The binder covers a mostly helical surface of an Hpt domain protein from Marinomonas, where a patch of leucines and valines lies between a short loop and a group of glutamates. All structures and effects on binding described here are computed, and none has been measured.

Target sequence: MTSTAKQFDYHDFKWRLGENTELMKVVVSEFLNEAYSFLEAIEDEVTAKNWNQVAPLAHKVKGASSEVSSLYLPSLAKKLELAARDELVDEVLLYKADLKKHFDALAEEMRVEFDL

Starting design, a 74-residue minibinder: QETIEELYELFRRLLAAYNNGEISYEEFEFEARELHERMIEVLEEEEEDDEDYYALYRLFLIIMRYFEELRRRQ

Backbone model:
């Protein structure tokens, strides 16, 4: 098996929540709604060229995705945050796209895992 | 002295004990409230730049809201 198919560490997430699987489903549901909202806001701020507003949104994605033991989103969100802080437009566009792609994959995996 | 990570680990153990039936809801709620107060004290004394640092505190709050809603429905 390869780690590239997995988007989050299910067992670490379960351990964090005291092995309570109903709680896992609740937390995932809230994460998906919240992260989607942050990603939409990032799209809007990039379109408006408000780089100083992109960084704090990326920071929030990093925190939220860490809560659910995401394997890839925290580092991608950090890269986006730093690129936005430095107003490196090409990197902002690259990491925004990568972040969205990995979020979509994570969301699909979580929806299947938790029957959402 | 205490960190959010250490306090969350205590909470995780408390949560597991409740899930296993080792403590009552009343015991769980009381101890969780004590941990919450200690987390607030830590957060008031810590630098606040790192969102990862606050992620565990936010998770604690989400979990406590879940149990409050469950109790309200009973």
């Amino acid at each position: 098996m390869t780690s590239t198919a997995k988007q989050f560490d299910y067992h670490d997430f379960k351990w964090r929540l005291g092995e309570n699987t109903e709680l896992m489903k609740v937390v995932v549901s809230e994460f998906l709604n919240e992260a989607y909202s942050f990603l939409e806001a990032i799209e809007d701020e990039v379109t408006a060229k408000n780089w100083n507003q992109v960084a704090p949104l990326a920071h929030k994605v990093k925190g939220a995705s860490s809560e659910v033991s995401s394997l890839y989103l925290p580092s991608l969100a950090k890269k986006l945050e730093l690129a936005a802080r430095d107003e490196l437009v090409d990197e902002v566009l690259l990491y925004k796209a990568d972040l969205k792609k990995h979020f979509d994959a994570l969301a699909e995996e979580m929806r299947v895992e938790f029957d959402l | 002295q205490e960190t959010i990570e250490e306090l969350y680990e205590l909470f995780r153990r408390l949560l597991a004990a409740y899930n296993n039936g080792e403590i009552s809801y009343e015991e769980f709620e009381f101890e969780a409230r004590e941990l919450h107060e200690r987390m607030i004290e830590v957060l008031e004394e810590e630098e606040e730049d790192d969102e990862d640092y606050y992620a565990l505190y936010r998770l604690f709050l989400i979990i406590m809201r879940y149990f409050e809603e469950l109790r309200r429905r009973q």

Helix 1 of the binder runs along target Trp15, Arg16 and Leu17 to the loop residues Gly18 and Asn20. On binder helix 3, Leu59, Ile63 and Tyr66 cover the nonpolar patch of target Leu17, Leu23, Val26 and Val27, while binder Arg58 pairs with target Glu34 and Glu67. All mutations are in the binder.

Round 1 mutates leucine 15 to serine, aspartate 49 to leucine, aspartate 52 to glutamine and arginine 58 to asparagine, and predicted affinity is lower than for the starting design. Ser15 trades packing against target Leu17 and Gly18 for hydrogen bonds to target Asn20 and the Leu17 backbone. Asn58 gives up the salt bridges to target Glu34 and Glu67. The new contacts may not repay these losses, though the mutations cannot be judged separately.

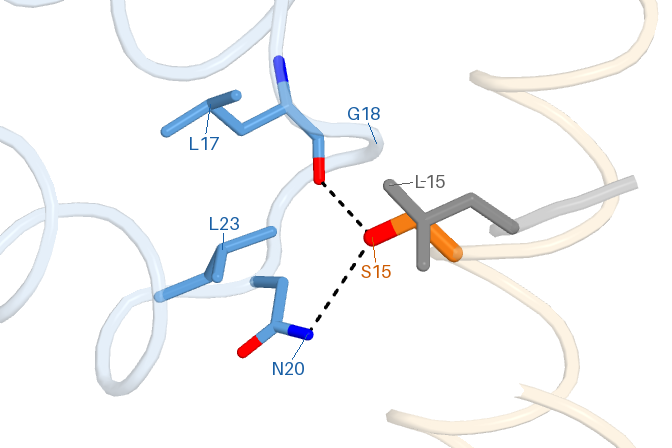
Leucine 15 to serine, with the old side chain gray, the new one orange and target Leu17, Gly18, Asn20 and Leu23 blue. Dashes in these pictures mark polar contacts in a single prediction; the discussion ignores those that don't recur across predictions.

Round 2 changes glutamate 51 to valine and isoleucine 62 to arginine, leaving predicted affinity about the same. Val51 rests against target His59, which the glutamate only grazed. Arg62 replaces a marginal contact with packing on target Val27 and salt bridges to Glu30, Glu34 and Glu67. The contacts do not explain why this brings no gain, and the starting design stays.

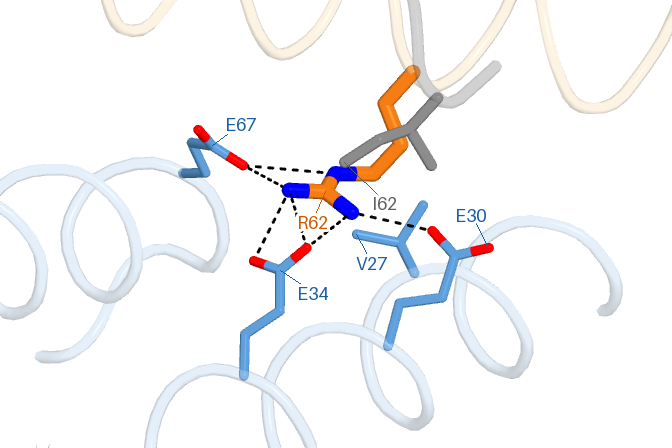
Isoleucine 62 to arginine, beside target Val27, Glu30, Glu34 and Glu67.

In round 3, asparagine 19 to phenylalanine and aspartate 52 to glutamate leave predicted affinity essentially unchanged. Asn19 hydrogen-bonds to target Asn20 and the Gly18 backbone, whereas Phe19 lies against those residues and target Leu23. Binder Leu15 loses its contact with target Gly18, and position 52 remains peripheral. The added packing may roughly balance what is lost.

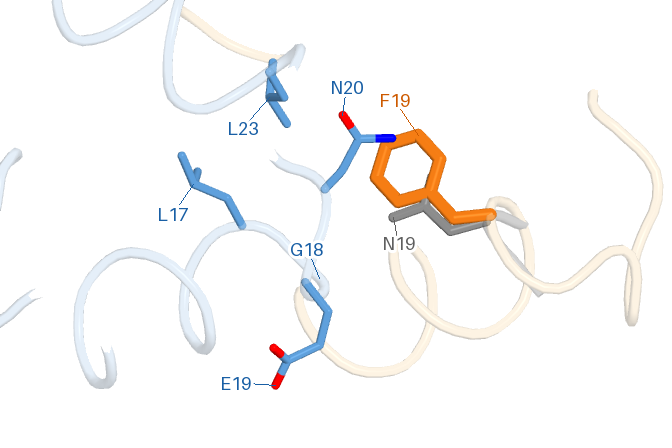
Asparagine 19 to phenylalanine, near target Gly18, Asn20 and Leu23.

Round 4 combines glutamate 31 to glutamine with isoleucine 62 to arginine, and predicted affinity is level with that of the starting design. Position 31, on helix 2, makes no lasting target contact with either side chain. Arg62 again reaches target Val27, Glu30, Glu34 and Glu67. Exposed charges must shed water to pair, which may limit their net benefit.

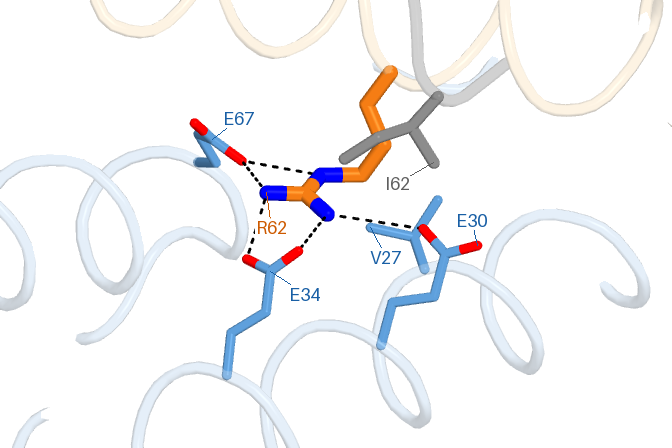
Isoleucine 62 to arginine, with target Val27, Glu30, Glu34 and Glu67.

Round 5 introduces leucine 15 to tryptophan, alanine 55 to glutamine, arginine 58 to phenylalanine and tyrosine 66 to phenylalanine. Predicted affinity is far lower. The binder cannot be placed reliably, so only the old contacts offer clues. Phenylalanine cannot replace the salt bridges from Arg58 to target Glu34 and Glu67, and larger side chains at 15 and 55 may crowd target Leu17 and Glu67, respectively.

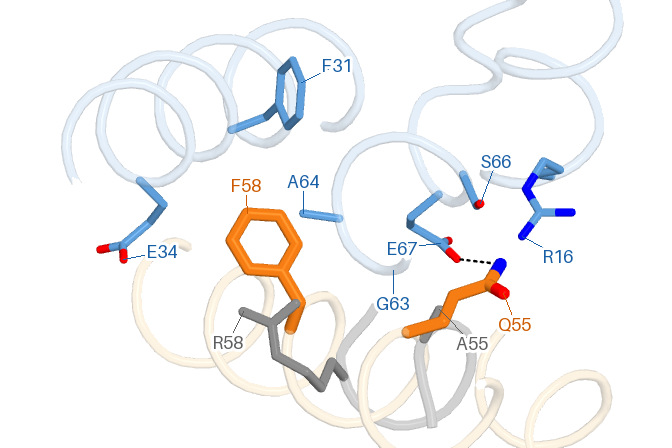
Arginine 58 to phenylalanine and alanine 55 to glutamine, near target Glu34, Ser66 and Glu67.

Round 6 mutates glutamate 9 to aspartate, glutamate 46 to leucine, aspartate 49 to glutamate and isoleucine 62 to arginine, and predicted affinity is higher. Arg62 lays its long chain against target Val27 and Glu30 and pairs its charge with Glu30, Glu34 and Glu67. The shorter Asp9 only brushes target Trp15, and binder loop positions 46 and 49 stay outside the interface. Since Arg62 gave no net gain in rounds 2 and 4, its companions may contribute in ways the contacts do not show. All four mutations are carried forward in the best design so far.

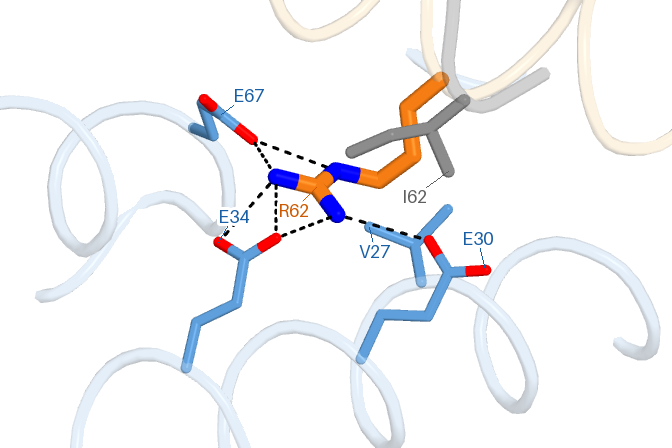
Isoleucine 62 to arginine, facing target Val27, Glu30, Glu34 and Glu67.

With leucine 59 to methionine and arginine 62 to tyrosine in round 7, predicted affinity is much lower than for the best design so far. Leu59 sits against target Arg16, Leu17 and Val27, but the more flexible Met59 makes only glancing contact. Tyr62 keeps the packing on target Val27 and Glu30, yet offers a hydrogen bond to Glu30 in place of the salt bridges. Looser packing and lost charge could both matter.

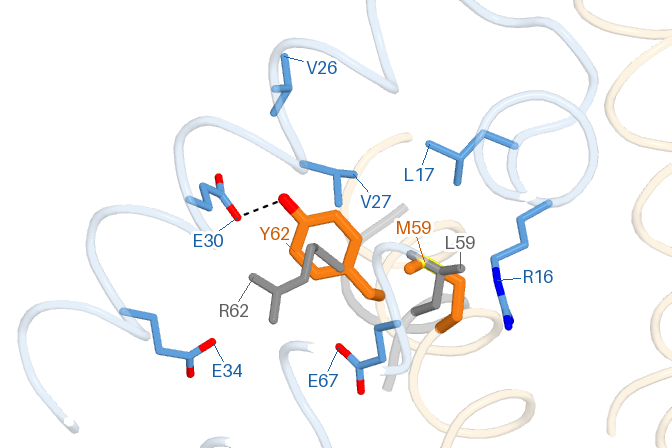
Arginine 62 to tyrosine and leucine 59 to methionine, with target Leu17, Val27, Glu30, Glu34 and Glu67.

Round 8 pairs arginine 12 to glutamate with arginine 62 to aspartate, and predicted affinity is far lower. No dependable model of the complex emerges. Asp62 would bring negative charge to target Glu30, Glu34 and Glu67, probably turning attraction into repulsion. Glu12 may also forfeit the packing of Arg12 against target Trp15 and Arg16.

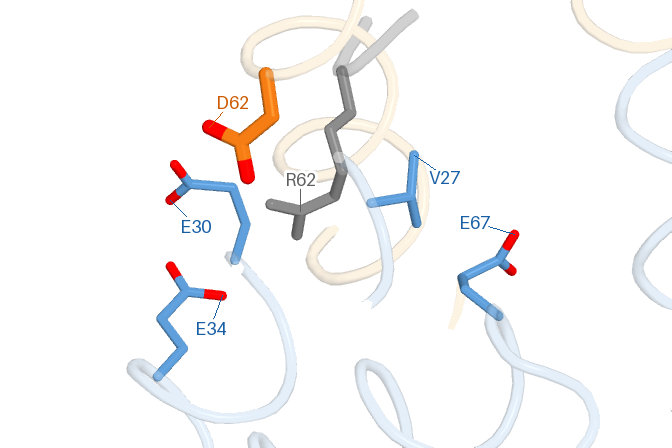
Arginine 62 to aspartate, beside target Val27, Glu30, Glu34 and Glu67.

Leucine 15 to glutamate and leucine 56 to lysine, in round 9, give much lower predicted affinity. The binding arrangement becomes uncertain. Leu15 had nestled against target Leu17 and Leu23, where a carboxylate would be costly to bury. Leu56 had lightly touched target Arg16, which might repel a lysine.

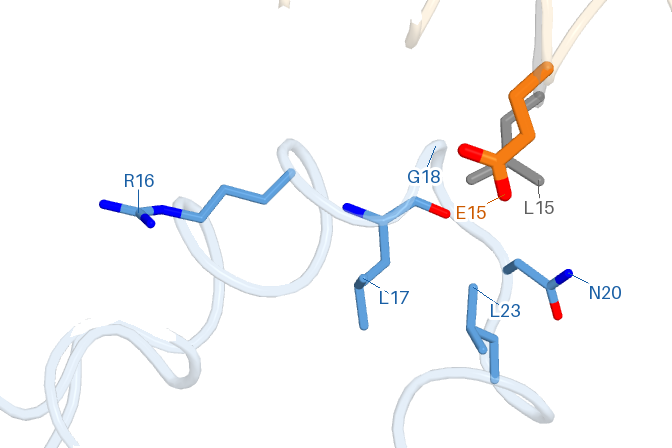
Leucine 15 to glutamate, near target Leu17, Gly18 and Leu23.

Round 10 changes glutamate 51 to aspartate, leucine 56 to asparagine, arginine 62 to tyrosine and tyrosine 66 to arginine. Predicted affinity is far lower, and the modelled complex is unreliable. Tyr62 removes the charge facing the target glutamates, while Arg66 puts one where a ring had covered target Leu23 and Val26. Shortening Glu51 may also weaken its salt bridge to target Lys62.

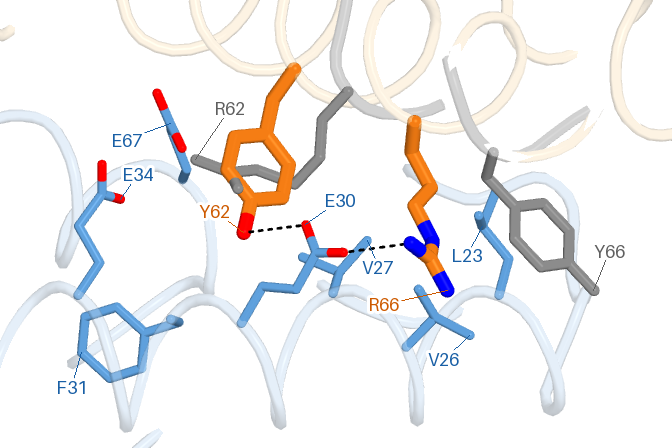
Arginine 62 to tyrosine and tyrosine 66 to arginine, with target Leu23, Val26, Glu30, Glu34 and Glu67.

In round 11, asparagine 19 to aspartate and alanine 55 to asparagine result in lower predicted affinity. Asp19 retains a hydrogen bond to target Asn20 but no longer packs against it, and Asn55 meets target Ser66 as alanine did. Elsewhere, binder Glu51 loses its packing against target Lys62. These modest losses, or the new charge beside the target loop, may account for the decline.

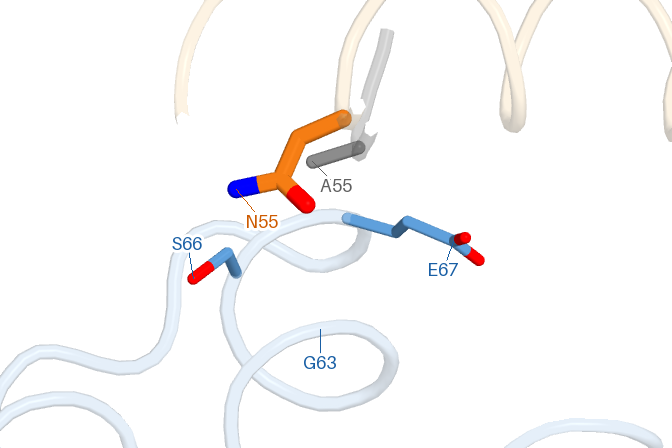
Alanine 55 to asparagine, beside target Gly63, Ser66 and Glu67.

Round 12 pairs arginine 58 to asparagine with glutamate 69 to arginine, and predicted affinity is higher. Asn58 surrenders the salt bridges to target Glu34 and Glu67. Arg69 forms one with target Glu30, where Glu69 had no stable contact, and binder Glu51 gains one with target Lys78. Unlike in round 1, Arg62 is present to serve the same glutamates as Arg58, so positive charge may now be more useful farther along the helix. Both mutations join the best design so far.

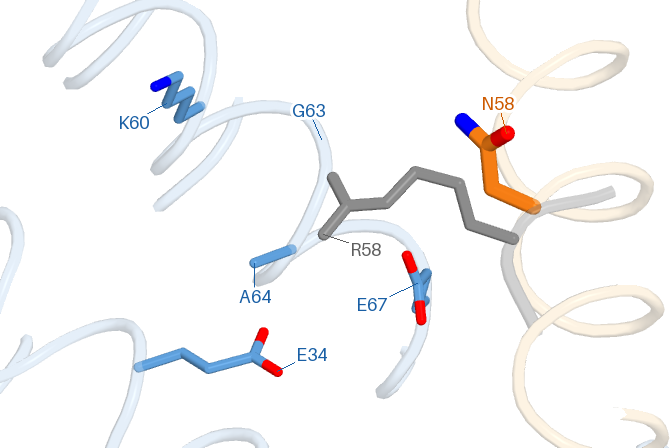
Arginine 58 to asparagine, near target Glu34, Ala64 and Glu67.

After tyrosine 8 to leucine and alanine 16 to valine in round 13, predicted affinity is much lower. Tyr8 leans on target Arg16 and hydrogen-bonds to its backbone, while leucine, shorter and without a hydroxyl, does neither. Val16 makes fuller contact with target Gly18, but binder Leu15, Glu51 and Leu59 lose contacts with target Leu23, Lys78 and Arg16, respectively. Removing the tyrosine plausibly unsettles the wider interface.

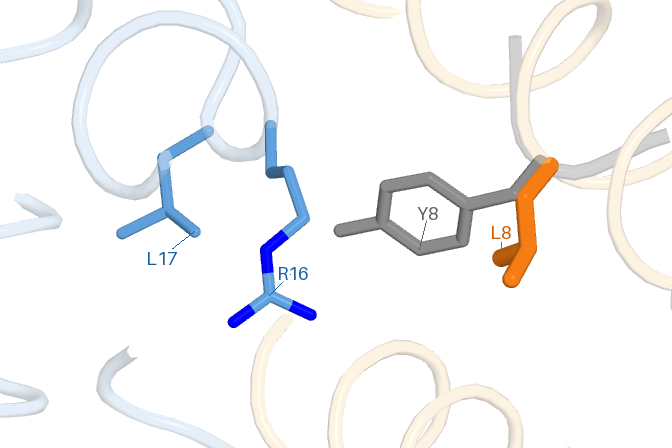
Tyrosine 8 to leucine, with target Arg16 and Leu17.

Round 14 introduces arginine 12 to glutamine, alanine 16 to valine, asparagine 19 to serine and leucine 59 to tryptophan. Predicted affinity is far lower, with no well-defined position for the binder. Tryptophan may be too large for the space Leu59 fills against target Arg16, Leu17 and Glu67. The helix 1 mutations could also disturb contacts from target Trp15 to Asn20.

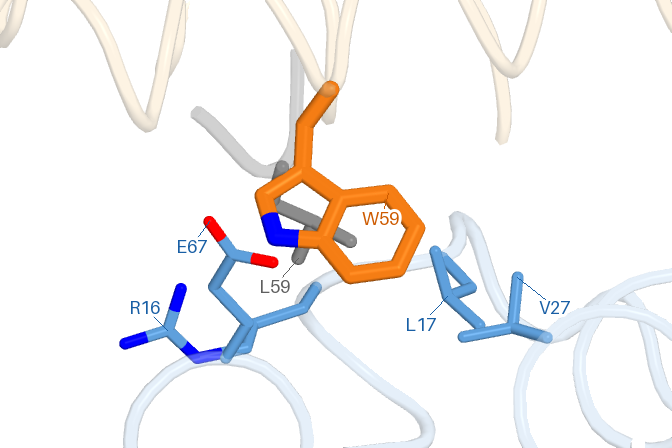
Leucine 59 to tryptophan, among target Arg16, Leu17, Val27 and Glu67.

Arginine 12 to serine and leucine 59 to phenylalanine, in round 15, make predicted affinity much lower. The complex is again too uncertain to read. Serine is probably too short to lie along target Trp15 and Arg16, and a rigid ring may not fit the site of Leu59. Because both positions also changed together in round 14, their effects remain entangled.

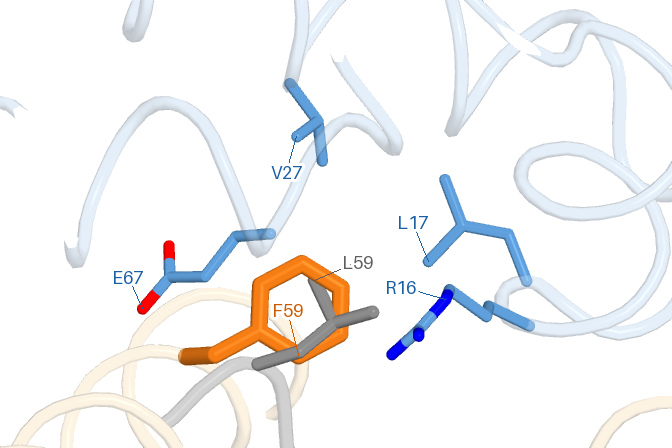
Leucine 59 to phenylalanine, beside target Arg16, Leu17, Val27 and Glu67.

Round 16 mutates leucine 15 to aspartate, glutamate 51 to phenylalanine, asparagine 58 to proline and leucine 59 to tryptophan, and predicted affinity is far lower. Without a trustworthy structure, several causes are plausible. Asp15 brings charge to target Leu17 and Leu23, and Phe51 cannot form salt bridges with target Lys62 and Lys78. Proline may distort binder helix 3 right beside the bulky Trp59.

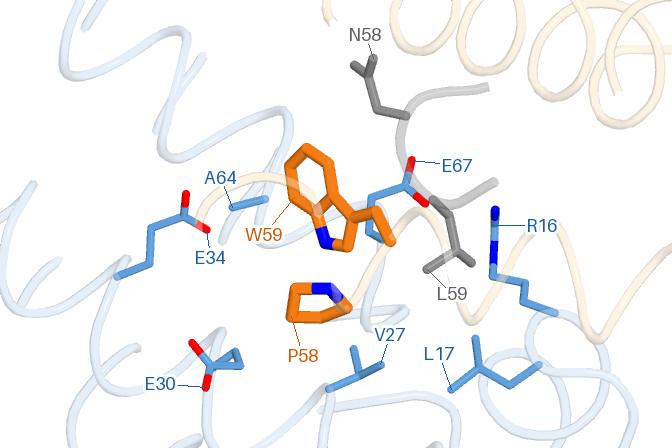
Leucine 59 to tryptophan and asparagine 58 to proline, near target Arg16, Leu17, Val27 and Glu67.

Round 17 combines leucine 56 to methionine, asparagine 58 to threonine, arginine 62 to histidine and arginine 69 to tyrosine, giving much lower predicted affinity. Thr58 and His62 hydrogen-bond to target Glu67, but the salt bridges of both arginines disappear. Tyr69 finds no steady partner, and Met56 only skims target Arg16, against which leucine had packed. Hydrogen bonds appear to be a poor substitute for charge on this acidic surface.

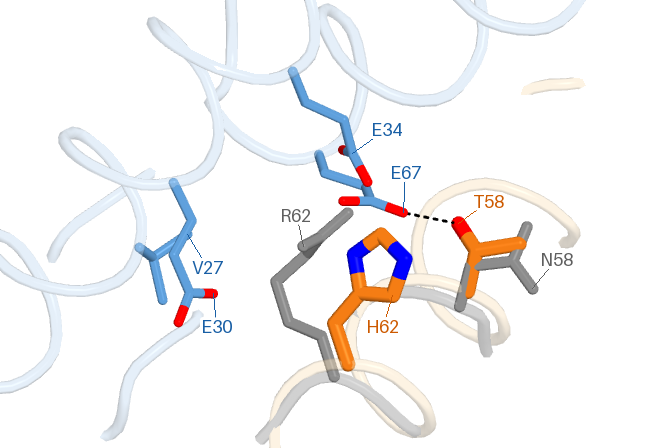
Arginine 62 to histidine and asparagine 58 to threonine, with target Val27, Glu30, Glu34 and Glu67.

With alanine 16 to valine and asparagine 19 to glutamine in round 18, predicted affinity is higher. Val16 settles against target Gly18, which alanine hardly reached, and Gln19 preserves the hydrogen bond and packing with target Asn20. Glycine leaves its backbone exposed, so covering it may outweigh the loss of contacts from binder Leu15 to target Leu23 and from binder Glu51 to target Lys78. Both mutations are kept. Valine's presence here also suggests that losing Tyr8 drove the decline in round 13.

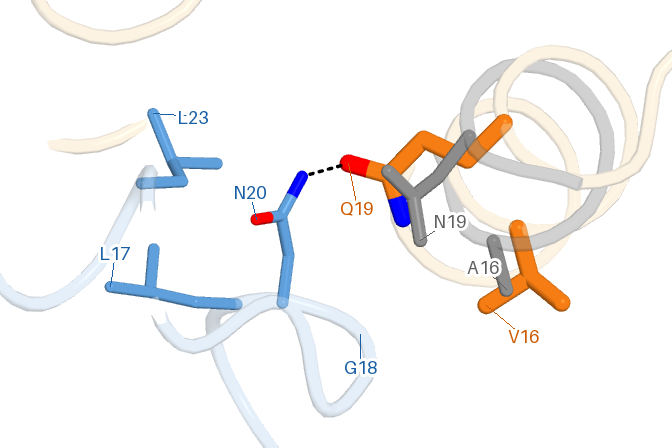
Asparagine 19 to glutamine and alanine 16 to valine, beside target Leu17, Gly18, Asn20 and Leu23.

Round 19 changes arginine 12 to phenylalanine and asparagine 58 to lysine, and predicted affinity is far lower. No credible bound arrangement is found. Arg12 had rested on target Trp15, and Asn58 on target Glu67. Lysine would seem compatible with a glutamate, so replacement of Arg12 is the likelier cause, although Lys58 could also crowd the positive charge of binder Arg62.

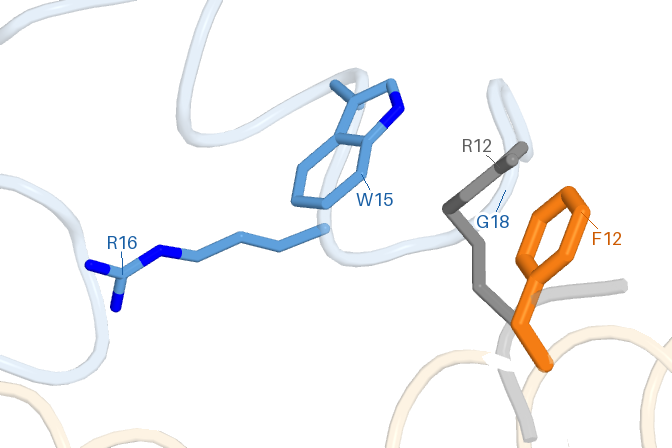
Arginine 12 to phenylalanine, with target Trp15, Arg16 and Gly18.

The best design overall comes from round 18. It has a confidently modelled interface and far higher predicted affinity than the starting design, from which it differs by Asp9, Val16, Gln19, Leu46, Glu49, Asn58, Arg62 and Arg69.

Final sequence: QETIEELYDLFRRLLVAYQNGEISYEEFEFEARELHERMIEVLEELEEEDEDYYALYNLFLRIMRYFERLRRRQ

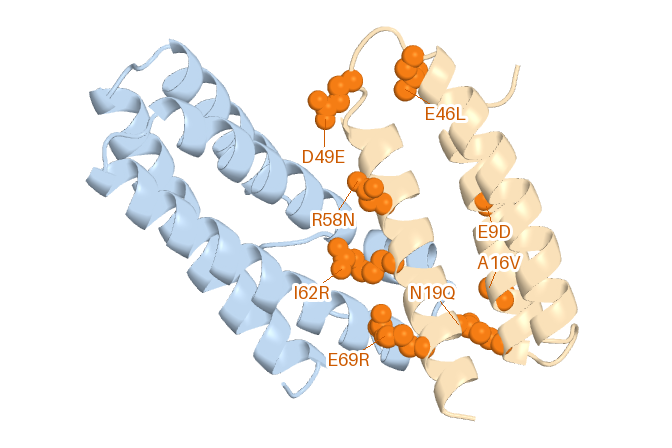
The final complex, with the target pale blue, the binder pale orange and side chains that differ from the start as orange spheres.

The predictions favor a binder with a close-fitting nonpolar center: Leu15, Leu59, Ile63 and Tyr66 over target Leu17, Leu23 and Val26. Beside it, they favor well-spaced positive charge, with Arg62 reaching target Glu30, Glu34 and Glu67 and Arg69 also meeting Glu30. In that setting, binder position 58 can be a neutral asparagine. Earlier on the same helix, binder Glu51 supplies a negative charge for target Lys62. On helix 1, the preferred arrangement has Tyr8 hydrogen-bonded to the backbone of target Arg16, Arg12 against target Trp15, a compact valine at 16 over target Gly18 and a neutral amide at 19 facing target Asn20.

The predictions disfavor designs with polar or very large residues at 15, aromatic residues or methionine at 59, or replacements for Tyr8, Arg12 or Arg62. Each of these preferences is inferred from mutations made in combination, and added salt bridges do not always bring higher predicted affinity.